A binder that settles against the side of a small folded protein has to satisfy two kinds of chemistry at once. It must cover greasy side chains without crowding them, and it must offer hydrogen bonds to any backbone groups it shields from water. That problem arose here on a surface of helices and strands belonging to a DUF721 domain-containing protein from Terriglobus. The binder was a nanobody, and residues are numbered sequentially along each chain rather than by an antibody scheme. All structures were computed, and every verdict on binding was drawn from those models rather than from measurement.

Target sequence: MQTMRDLLRSVLGDSLSALPPVERLAAAWPVAAGSSIAVHSLVARLEGTVVTVHVADRAWLQQLRSMTPQLRGELSRIARVPLTDILFEYSHD

Starting nanobody: QVQLVESGGGLVQPGRSLRLSCAASGYTISNANMAWYRQAPGKQRELVASIWKNGTKFYADSVKGRFTISRDNGKNTVYLQMNSLKPEDTAVYYCNVGFKGYWGQGTQVTVSS

Here is the predicted structure of the unmutated complex.
Amino acid sequence: MQTMRDLLRSVLGDSLSALPPVERLAAAWPVAAGSSIAVHSLVARLEGTVVTVHVADRAWLQQLRSMTPQLRGELSRIARVPLTDILFEYSHD
Amino acid sequence: QVQLVESGGGLVQPGRSLRLSCAASGYTISNANMAWYRQAPGKQRELVASIWKNGTKFYADSVKGRFTISRDNGKNTVYLQMNSLKPEDTAVYYCNVGFKGYWGQGTQVTVSS
């Protein structure tokens, strides 16, 4: 038996159960970037429409930054998250 | 099927320590980059620490010097040692297999003064 309160909770739960944007971006990153890039990088955070990707190897930064338009488009499409930019960081310094 | 089970969270006072564990099954953790993320109330999930396949470690600036990530390949388990806990560390902590996109269900850490 379902009360009106239970029904409203169920509907809100279904609406709020959508995958979190960072989870979607993290799952999509290897598909968008390919496996050789993905083993050197991780989605770190999302701030507004800008995703930050941590790069574990400084040697990859220049290549990844040059690929940003393609990577942003593919990542946004696969993850279904609106993106205006990808920032790449190397934070060991 | 891959399963990640986080444990070790709790309610602690500021300055105390906790050690989180992430036990993996259905996947060998030495094959991937492993990470800890956290999600504070009302915020998006953010990377806290990672340990890479080659053993290299990364820490977010907010936790550097206080948290230590490690793994035990024999137990197929990743750890996060959290020292000098602050109220801003309050969050649900999630373990992640970055390359495969697998997540655990999370463990709550609450630091309350």

In the starting model, the binder's framework residues Y37 and L47 hydrogen-bonded to the target's strand backbone at V43 and A44, and binder R45 formed a salt bridge with target E23. Among the binder's loops, N33 of CDR1 bonded to the backbone of target V39, W52 and F58 of CDR2 lay against the strands, and F99 of CDR3 rested on the helices. Each candidate was made from the best design so far and compared with it.

The first candidate introduced K57Y in CDR2 and gave no real shift in predicted binding. The lysine had only grazed target H92, and the tyrosine only grazed target S91. Binder T56 gained a contact with H92, but the ring itself apparently found little to cover, and K57 stayed.

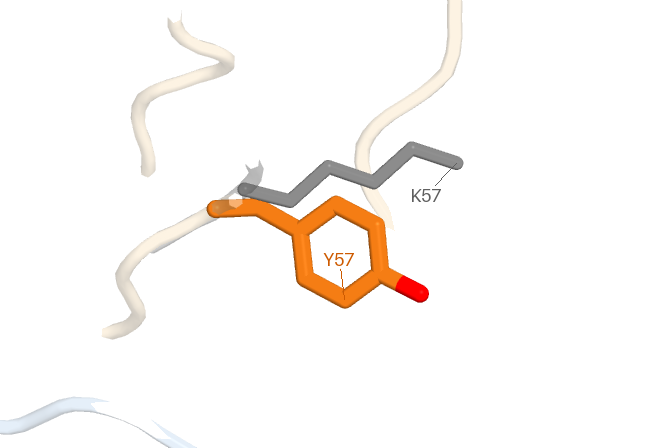
K57Y, with no target residue near enough to draw; in the close-ups the old side chain is gray, the new one orange and target residues blue. Dashes in these pictures mark polar contacts in a single prediction; the description keeps to bonds found in a majority of the models.

The binder bearing F99M in CDR3 was predicted to hold the target better than the best design so far. Phenylalanine had lain against target P30, S35, A38 and V39, and methionine kept all but P30. The gain therefore did not come from touching more residues; a flexible, nonpolar chain may simply have fitted these small helical side chains more comfortably than a rigid ring. F99M was carried forward.

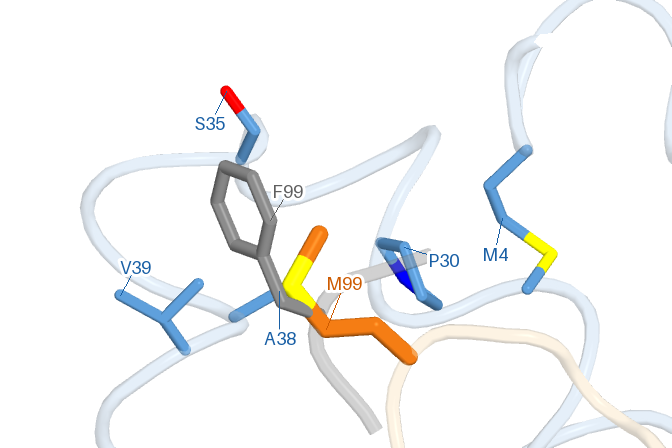
F99M beside target M4, P30, S35, A38 and V39.

N33K, in CDR1, likely left complex formation unaffected. The asparagine's hydrogen bond to the backbone of target V39 gave way to lysine bonds with the backbone of A38 and S41, along with packing on L42. One donor seems to have stood in for another, and N33 was retained.

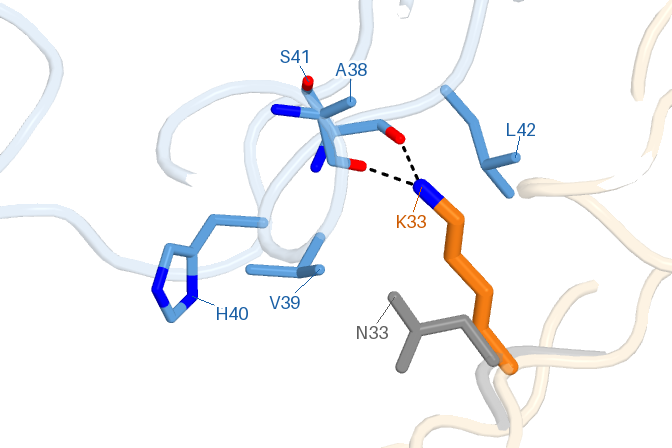
N33K with target residues A38 through L42.

Following N96D in CDR3, predicted binding fell sharply. The asparagine had just brushed target L42, whereas the aspartate variant had no reliable docked arrangement. Because the two side chains are nearly the same size, the likely cost was a negative charge placed beside a hydrophobic residue.

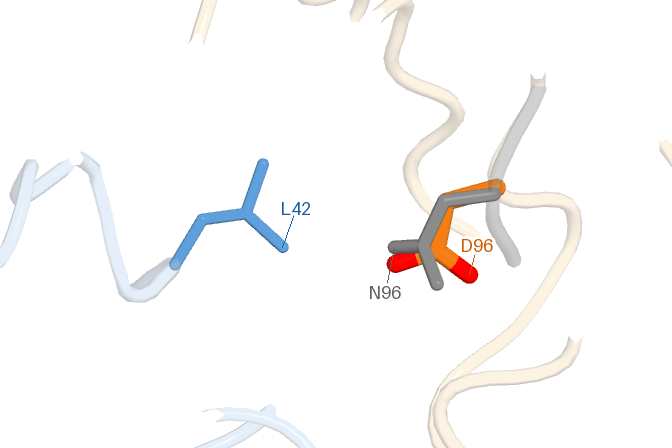
N96D near target L42, laid onto the earlier design's pose.

Introducing W52Q and F58L together in CDR2 brought a decline in predicted binding. Tryptophan had covered target H40, S41, L42 and A56, and phenylalanine had covered H54 and S91. Each replacement reached only A56. The loss of broad aromatic surface probably explained the decline, although its share at each position could not be separated. Both rings stayed.

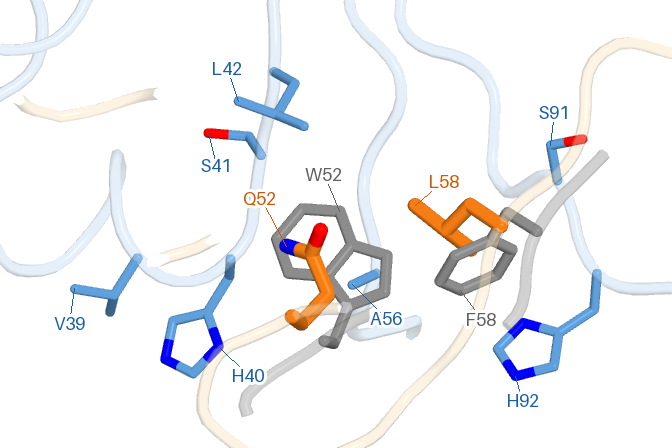
W52Q and F58L with target V39 through L42, A56, S91 and H92.

The candidate bearing N96S and G101D, both in CDR3, was expected to bind far worse than the best design so far. N96 had lightly touched target L42, G101 had no consistent partner, and the variant could not be placed with confidence. The shortened side chain, the added charge or both could have been responsible.

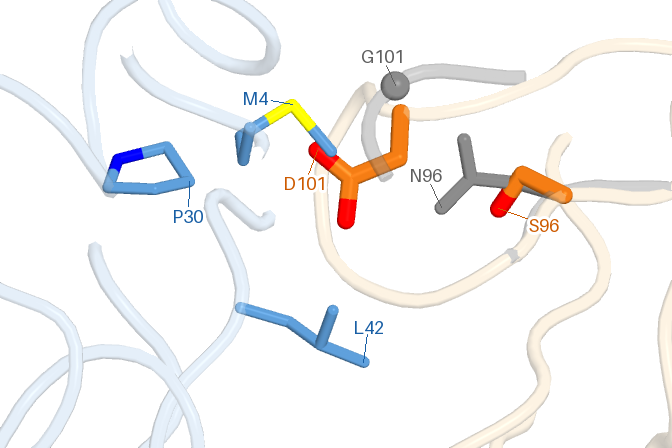
N96S and G101D near target M4, P30 and L42, laid onto the earlier design's pose.

G101S on its own likely favored complex formation. Where glycine had made no lasting contact, serine packed against A27 on a target helix. A small side chain apparently filled unused space, and it may also have made the loop less floppy. The substitution joined F99M in the best design so far.

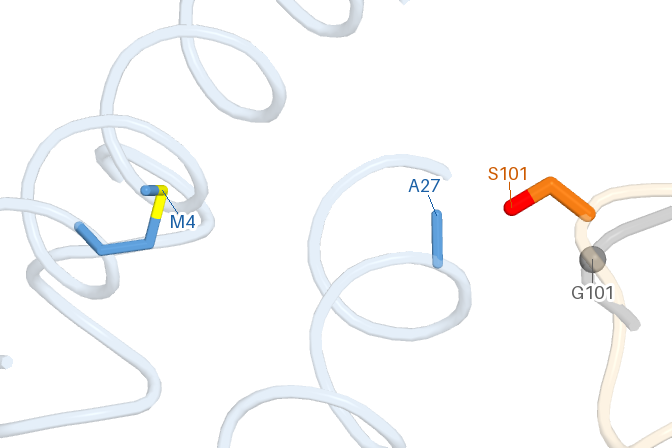
G101S beside target M4 and A27.

Following S50I in CDR2, modelled binding was greatly reduced. Serine had sat at the edge of contact with target L42, and with isoleucine no dependable complex emerged. A nonpolar group might seem a natural neighbor for leucine, but there was probably too little room for a branched one. S50 stayed.

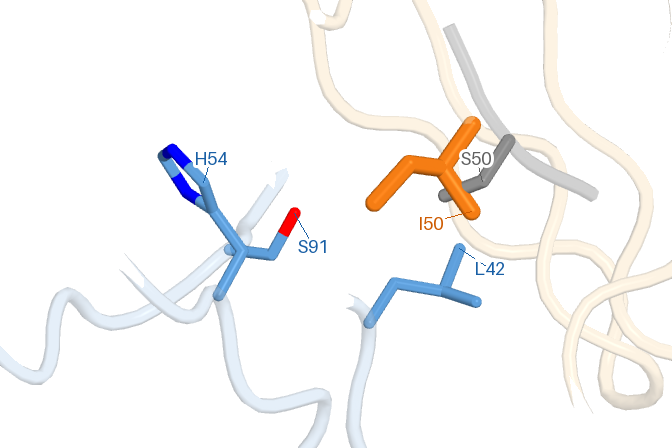
S50I with target L42, H54 and S91.

Introducing K57T produced no appreciable change in predicted binding. Lysine and threonine each only skimmed target D93, and binder Q44 lost its contact with target V22 without evident cost. The lysine's positive charge seemed to contribute little despite the nearby aspartate, and the substitution was not kept.

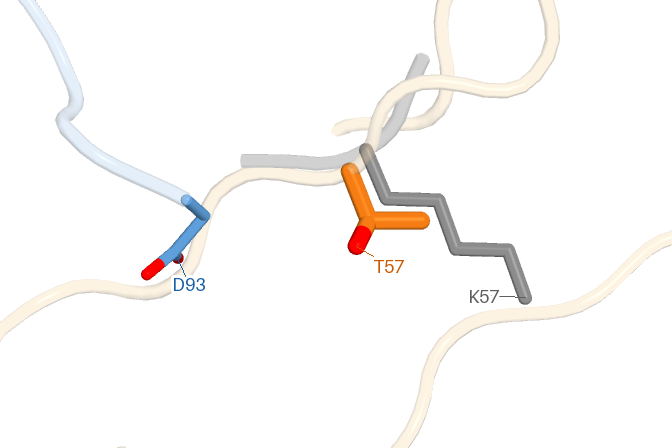
K57T near target D93.

The binder bearing N33G was predicted to hold the target far more weakly than the best design so far. Glycine removed the side chain that had bonded to the backbone of target V39, and no convincing pose remained. Since lysine had been tolerated here, the position appeared to need a group able to reach the target backbone, though added loop flexibility may also have hurt.

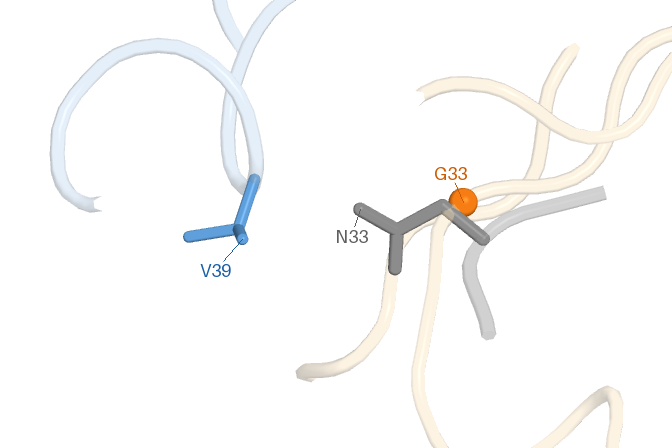
N33G next to target V39.

G98W, in CDR3, likely disfavored complex formation, and strongly. Glycine had lain just within reach of target L42, and the tryptophan variant had no trustworthy binding mode. The faint original contact may have marked a close approach with no space for a large ring, or the loop may have needed a backbone shape that glycine adopts easily.

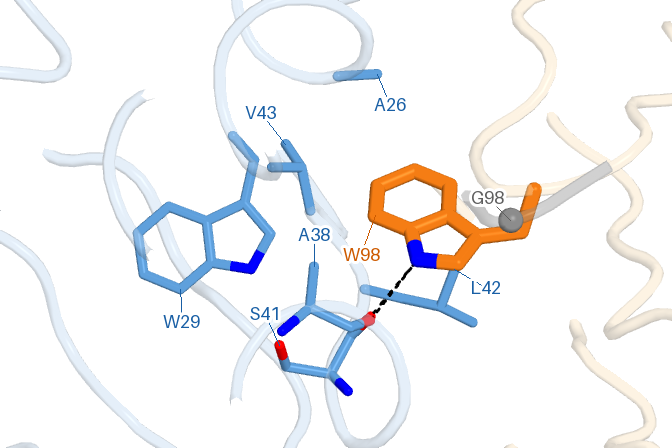
G98W among target A26, W29, A38, S41, L42 and V43.

Following the paired substitutions N33S and G98L, predicted binding was again much reduced, and the model did not settle on a reliable complex. Serine may have been too short to reproduce the bond to target V39, and leucine may have crowded target L42. Both readings agreed with the earlier single substitutions, but neither was isolated here. N33 and G98 remained.

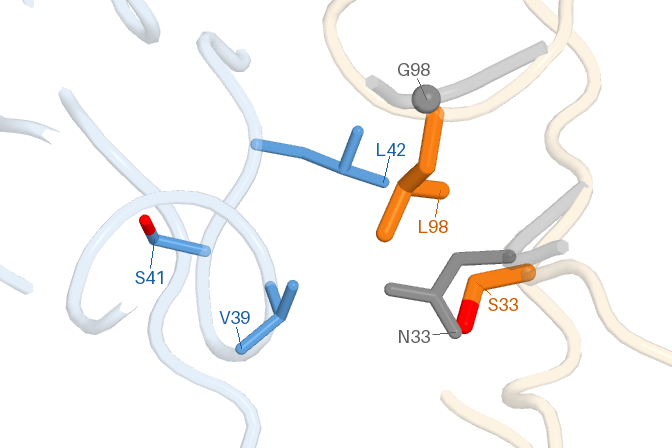
N33S and G98L near target V39, S41 and L42, laid onto the earlier design's pose.

Introducing K57R left predicted binding about where it was. Arginine, like lysine, made only glancing contact with target D93, while binder S101 gained a hydrogen bond to the backbone of target A27. With aromatic, small polar and basic replacements all making little difference, position 57 looked peripheral, and lysine was kept.

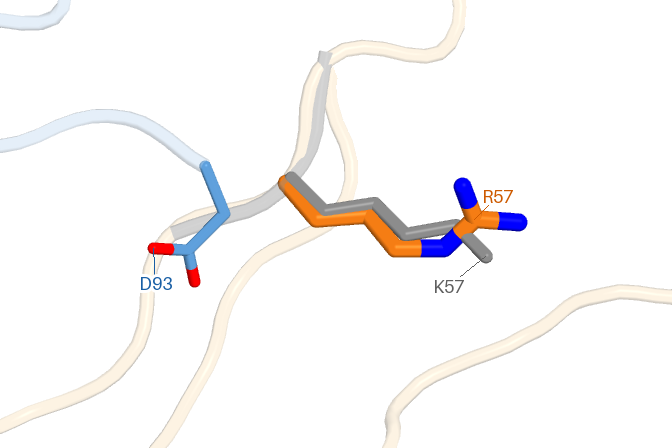
K57R near target D93.

The candidate bearing S50R was expected to bind much less well than the best design so far. In place of serine's marginal contact with target L42, there was no credible docked structure. Isoleucine and arginine differ greatly in polarity but are both larger than serine, so crowding was the simplest explanation for both results.

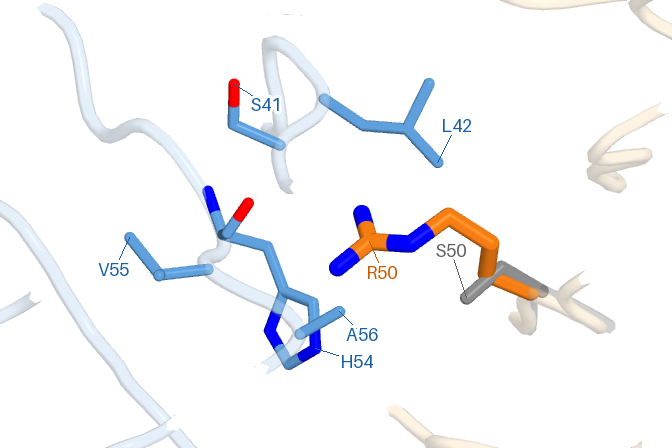
S50R with target S41, L42, H54, V55 and A56, laid onto the earlier design's pose.

N33R combined with S101R likely worked heavily against complex formation. The original residues had bonded to target V39 and packed on target A27, respectively, and the double variant could not be docked with any certainty. A long cation may have fitted poorly where serine met the helix, but the earlier tolerance of lysine at 33 did not clear arginine there. Neither was adopted.

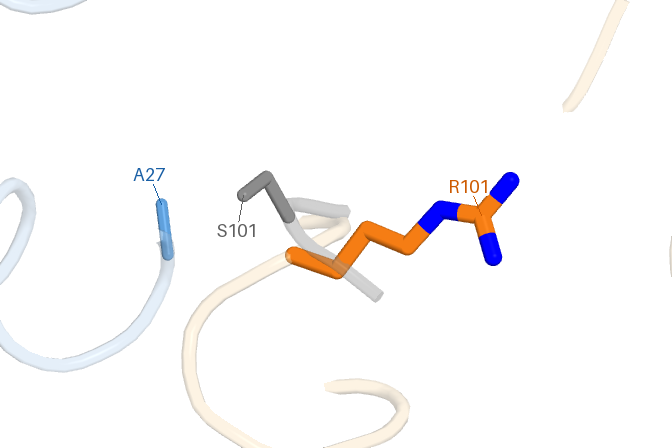
S101R near target A27, laid onto the earlier design's pose.

Following M99I, computed binding was essentially unaltered. Isoleucine kept the contacts with target S35 and A38 and exchanged V39 for P30. This patch seemed to accept either aliphatic shape, and methionine stayed.

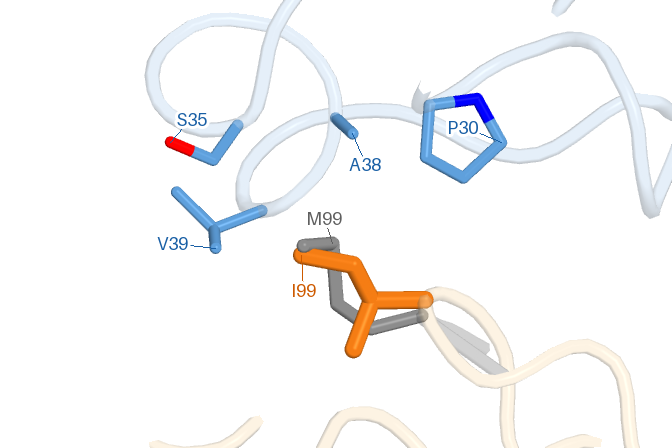
M99I beside target P30, S35, A38 and V39.

Introducing W52Y in CDR2 gave an improvement in predicted binding. Tyrosine covered the same target residues as tryptophan, namely H40, S41, L42 and A56, so the contacts alone did not explain the gain. A smaller ring with a polar tip may have suited this partly polar surface better. W52Y was carried forward.

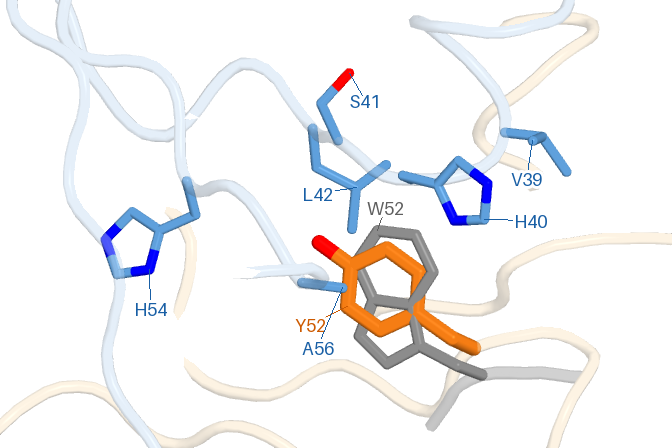
W52Y with target V39 through L42, H54 and A56.

The binder bearing N54S in CDR2 and N96Y in CDR3 was predicted to hold the target better than the best design so far. Neither asparagine had a persistent contact at this stage, and the new serine made none. Y96, however, packed against target A26 and L42 and hydrogen-bonded to the backbone of A26. A neutral ring with a hydroxyl plausibly suited a spot where aspartate had fared badly, but no candidate separated its effect from that of N54S. Both were kept.

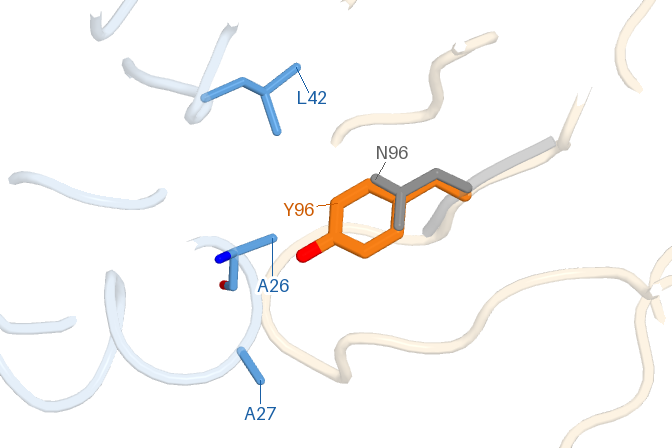
N96Y beside target A26, A27 and L42.

Y52D likely disfavored complex formation by a wide margin. In the best design so far, the tyrosine covered target H40, S41, L42 and A56 and now also packed against and hydrogen-bonded to H54. With aspartate, no well-defined complex was found. Removing the ring and putting a charge near L42 probably both contributed, and Y52 stayed.

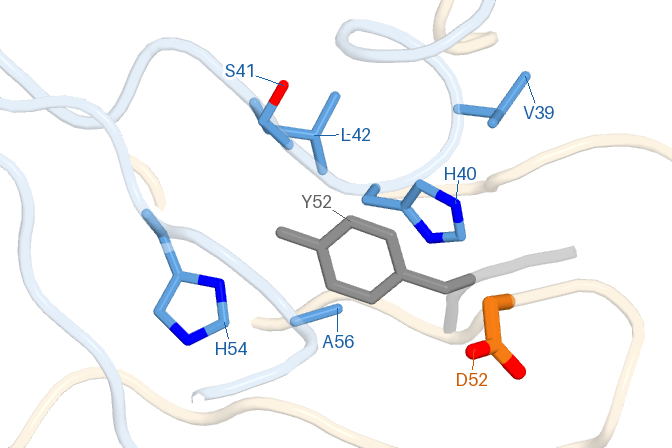
Y52D with target V39 through L42, H54 and A56, laid onto the earlier design's pose.

The best design overall thus carried W52Y, N54S, N96Y, F99M and G101S. It was predicted to bind far better than the starting nanobody, and its interface was modelled with confidence.

Final nanobody: QVQLVESGGGLVQPGRSLRLSCAASGYTISNANMAWYRQAPGKQRELVASIYKSGTKFYADSVKGRFTISRDNGKNTVYLQMNSLKPEDTAVYYCYVGMKSYWGQGTQVTVSS

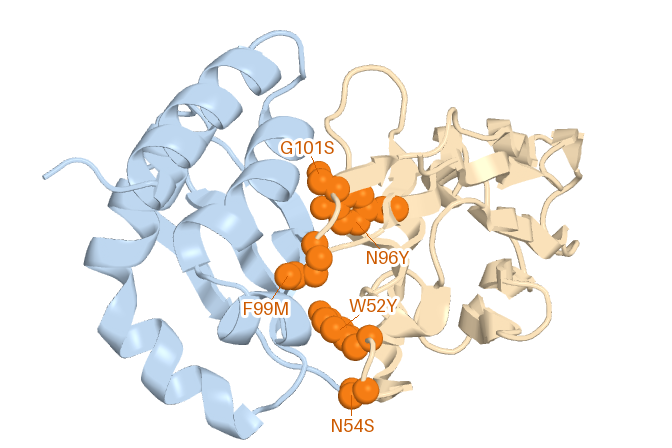
The final complex, with the target pale blue, the binder pale orange and side chains that differ from the start shown as orange spheres.

For this target, the predictions favored a binder that surrounded L42 with uncharged packing surface and supplied hydrogen bonds to the nearby backbone. On the binder, that meant an aromatic residue at 52, with tyrosine preferred to tryptophan, and a donor such as asparagine or lysine at 33 to reach the backbone around target V39. Methionine or isoleucine at 99 suited the helical patch around target S35 and A38, and serine at 101 suited target A27. Tyrosine at 96, linking target A26 and L42, and phenylalanine at 58, covering target H54 and S91, also belonged to the favored interface, although each was tested only alongside another substitution. The binder's framework contacts through Y37, R45, L47 and W103 were present in both the starting and final models but were never varied.

The predictions argued against bulk at binder positions 50 and 98, against aspartate at 52 or 96, and against removing the side chain at 33, while position 57 was largely indifferent. A faint contact was therefore a poor guide to free space: near target L42, the models favored a tyrosine-bearing design at binder 96 but kept serine at 50 and glycine at 98.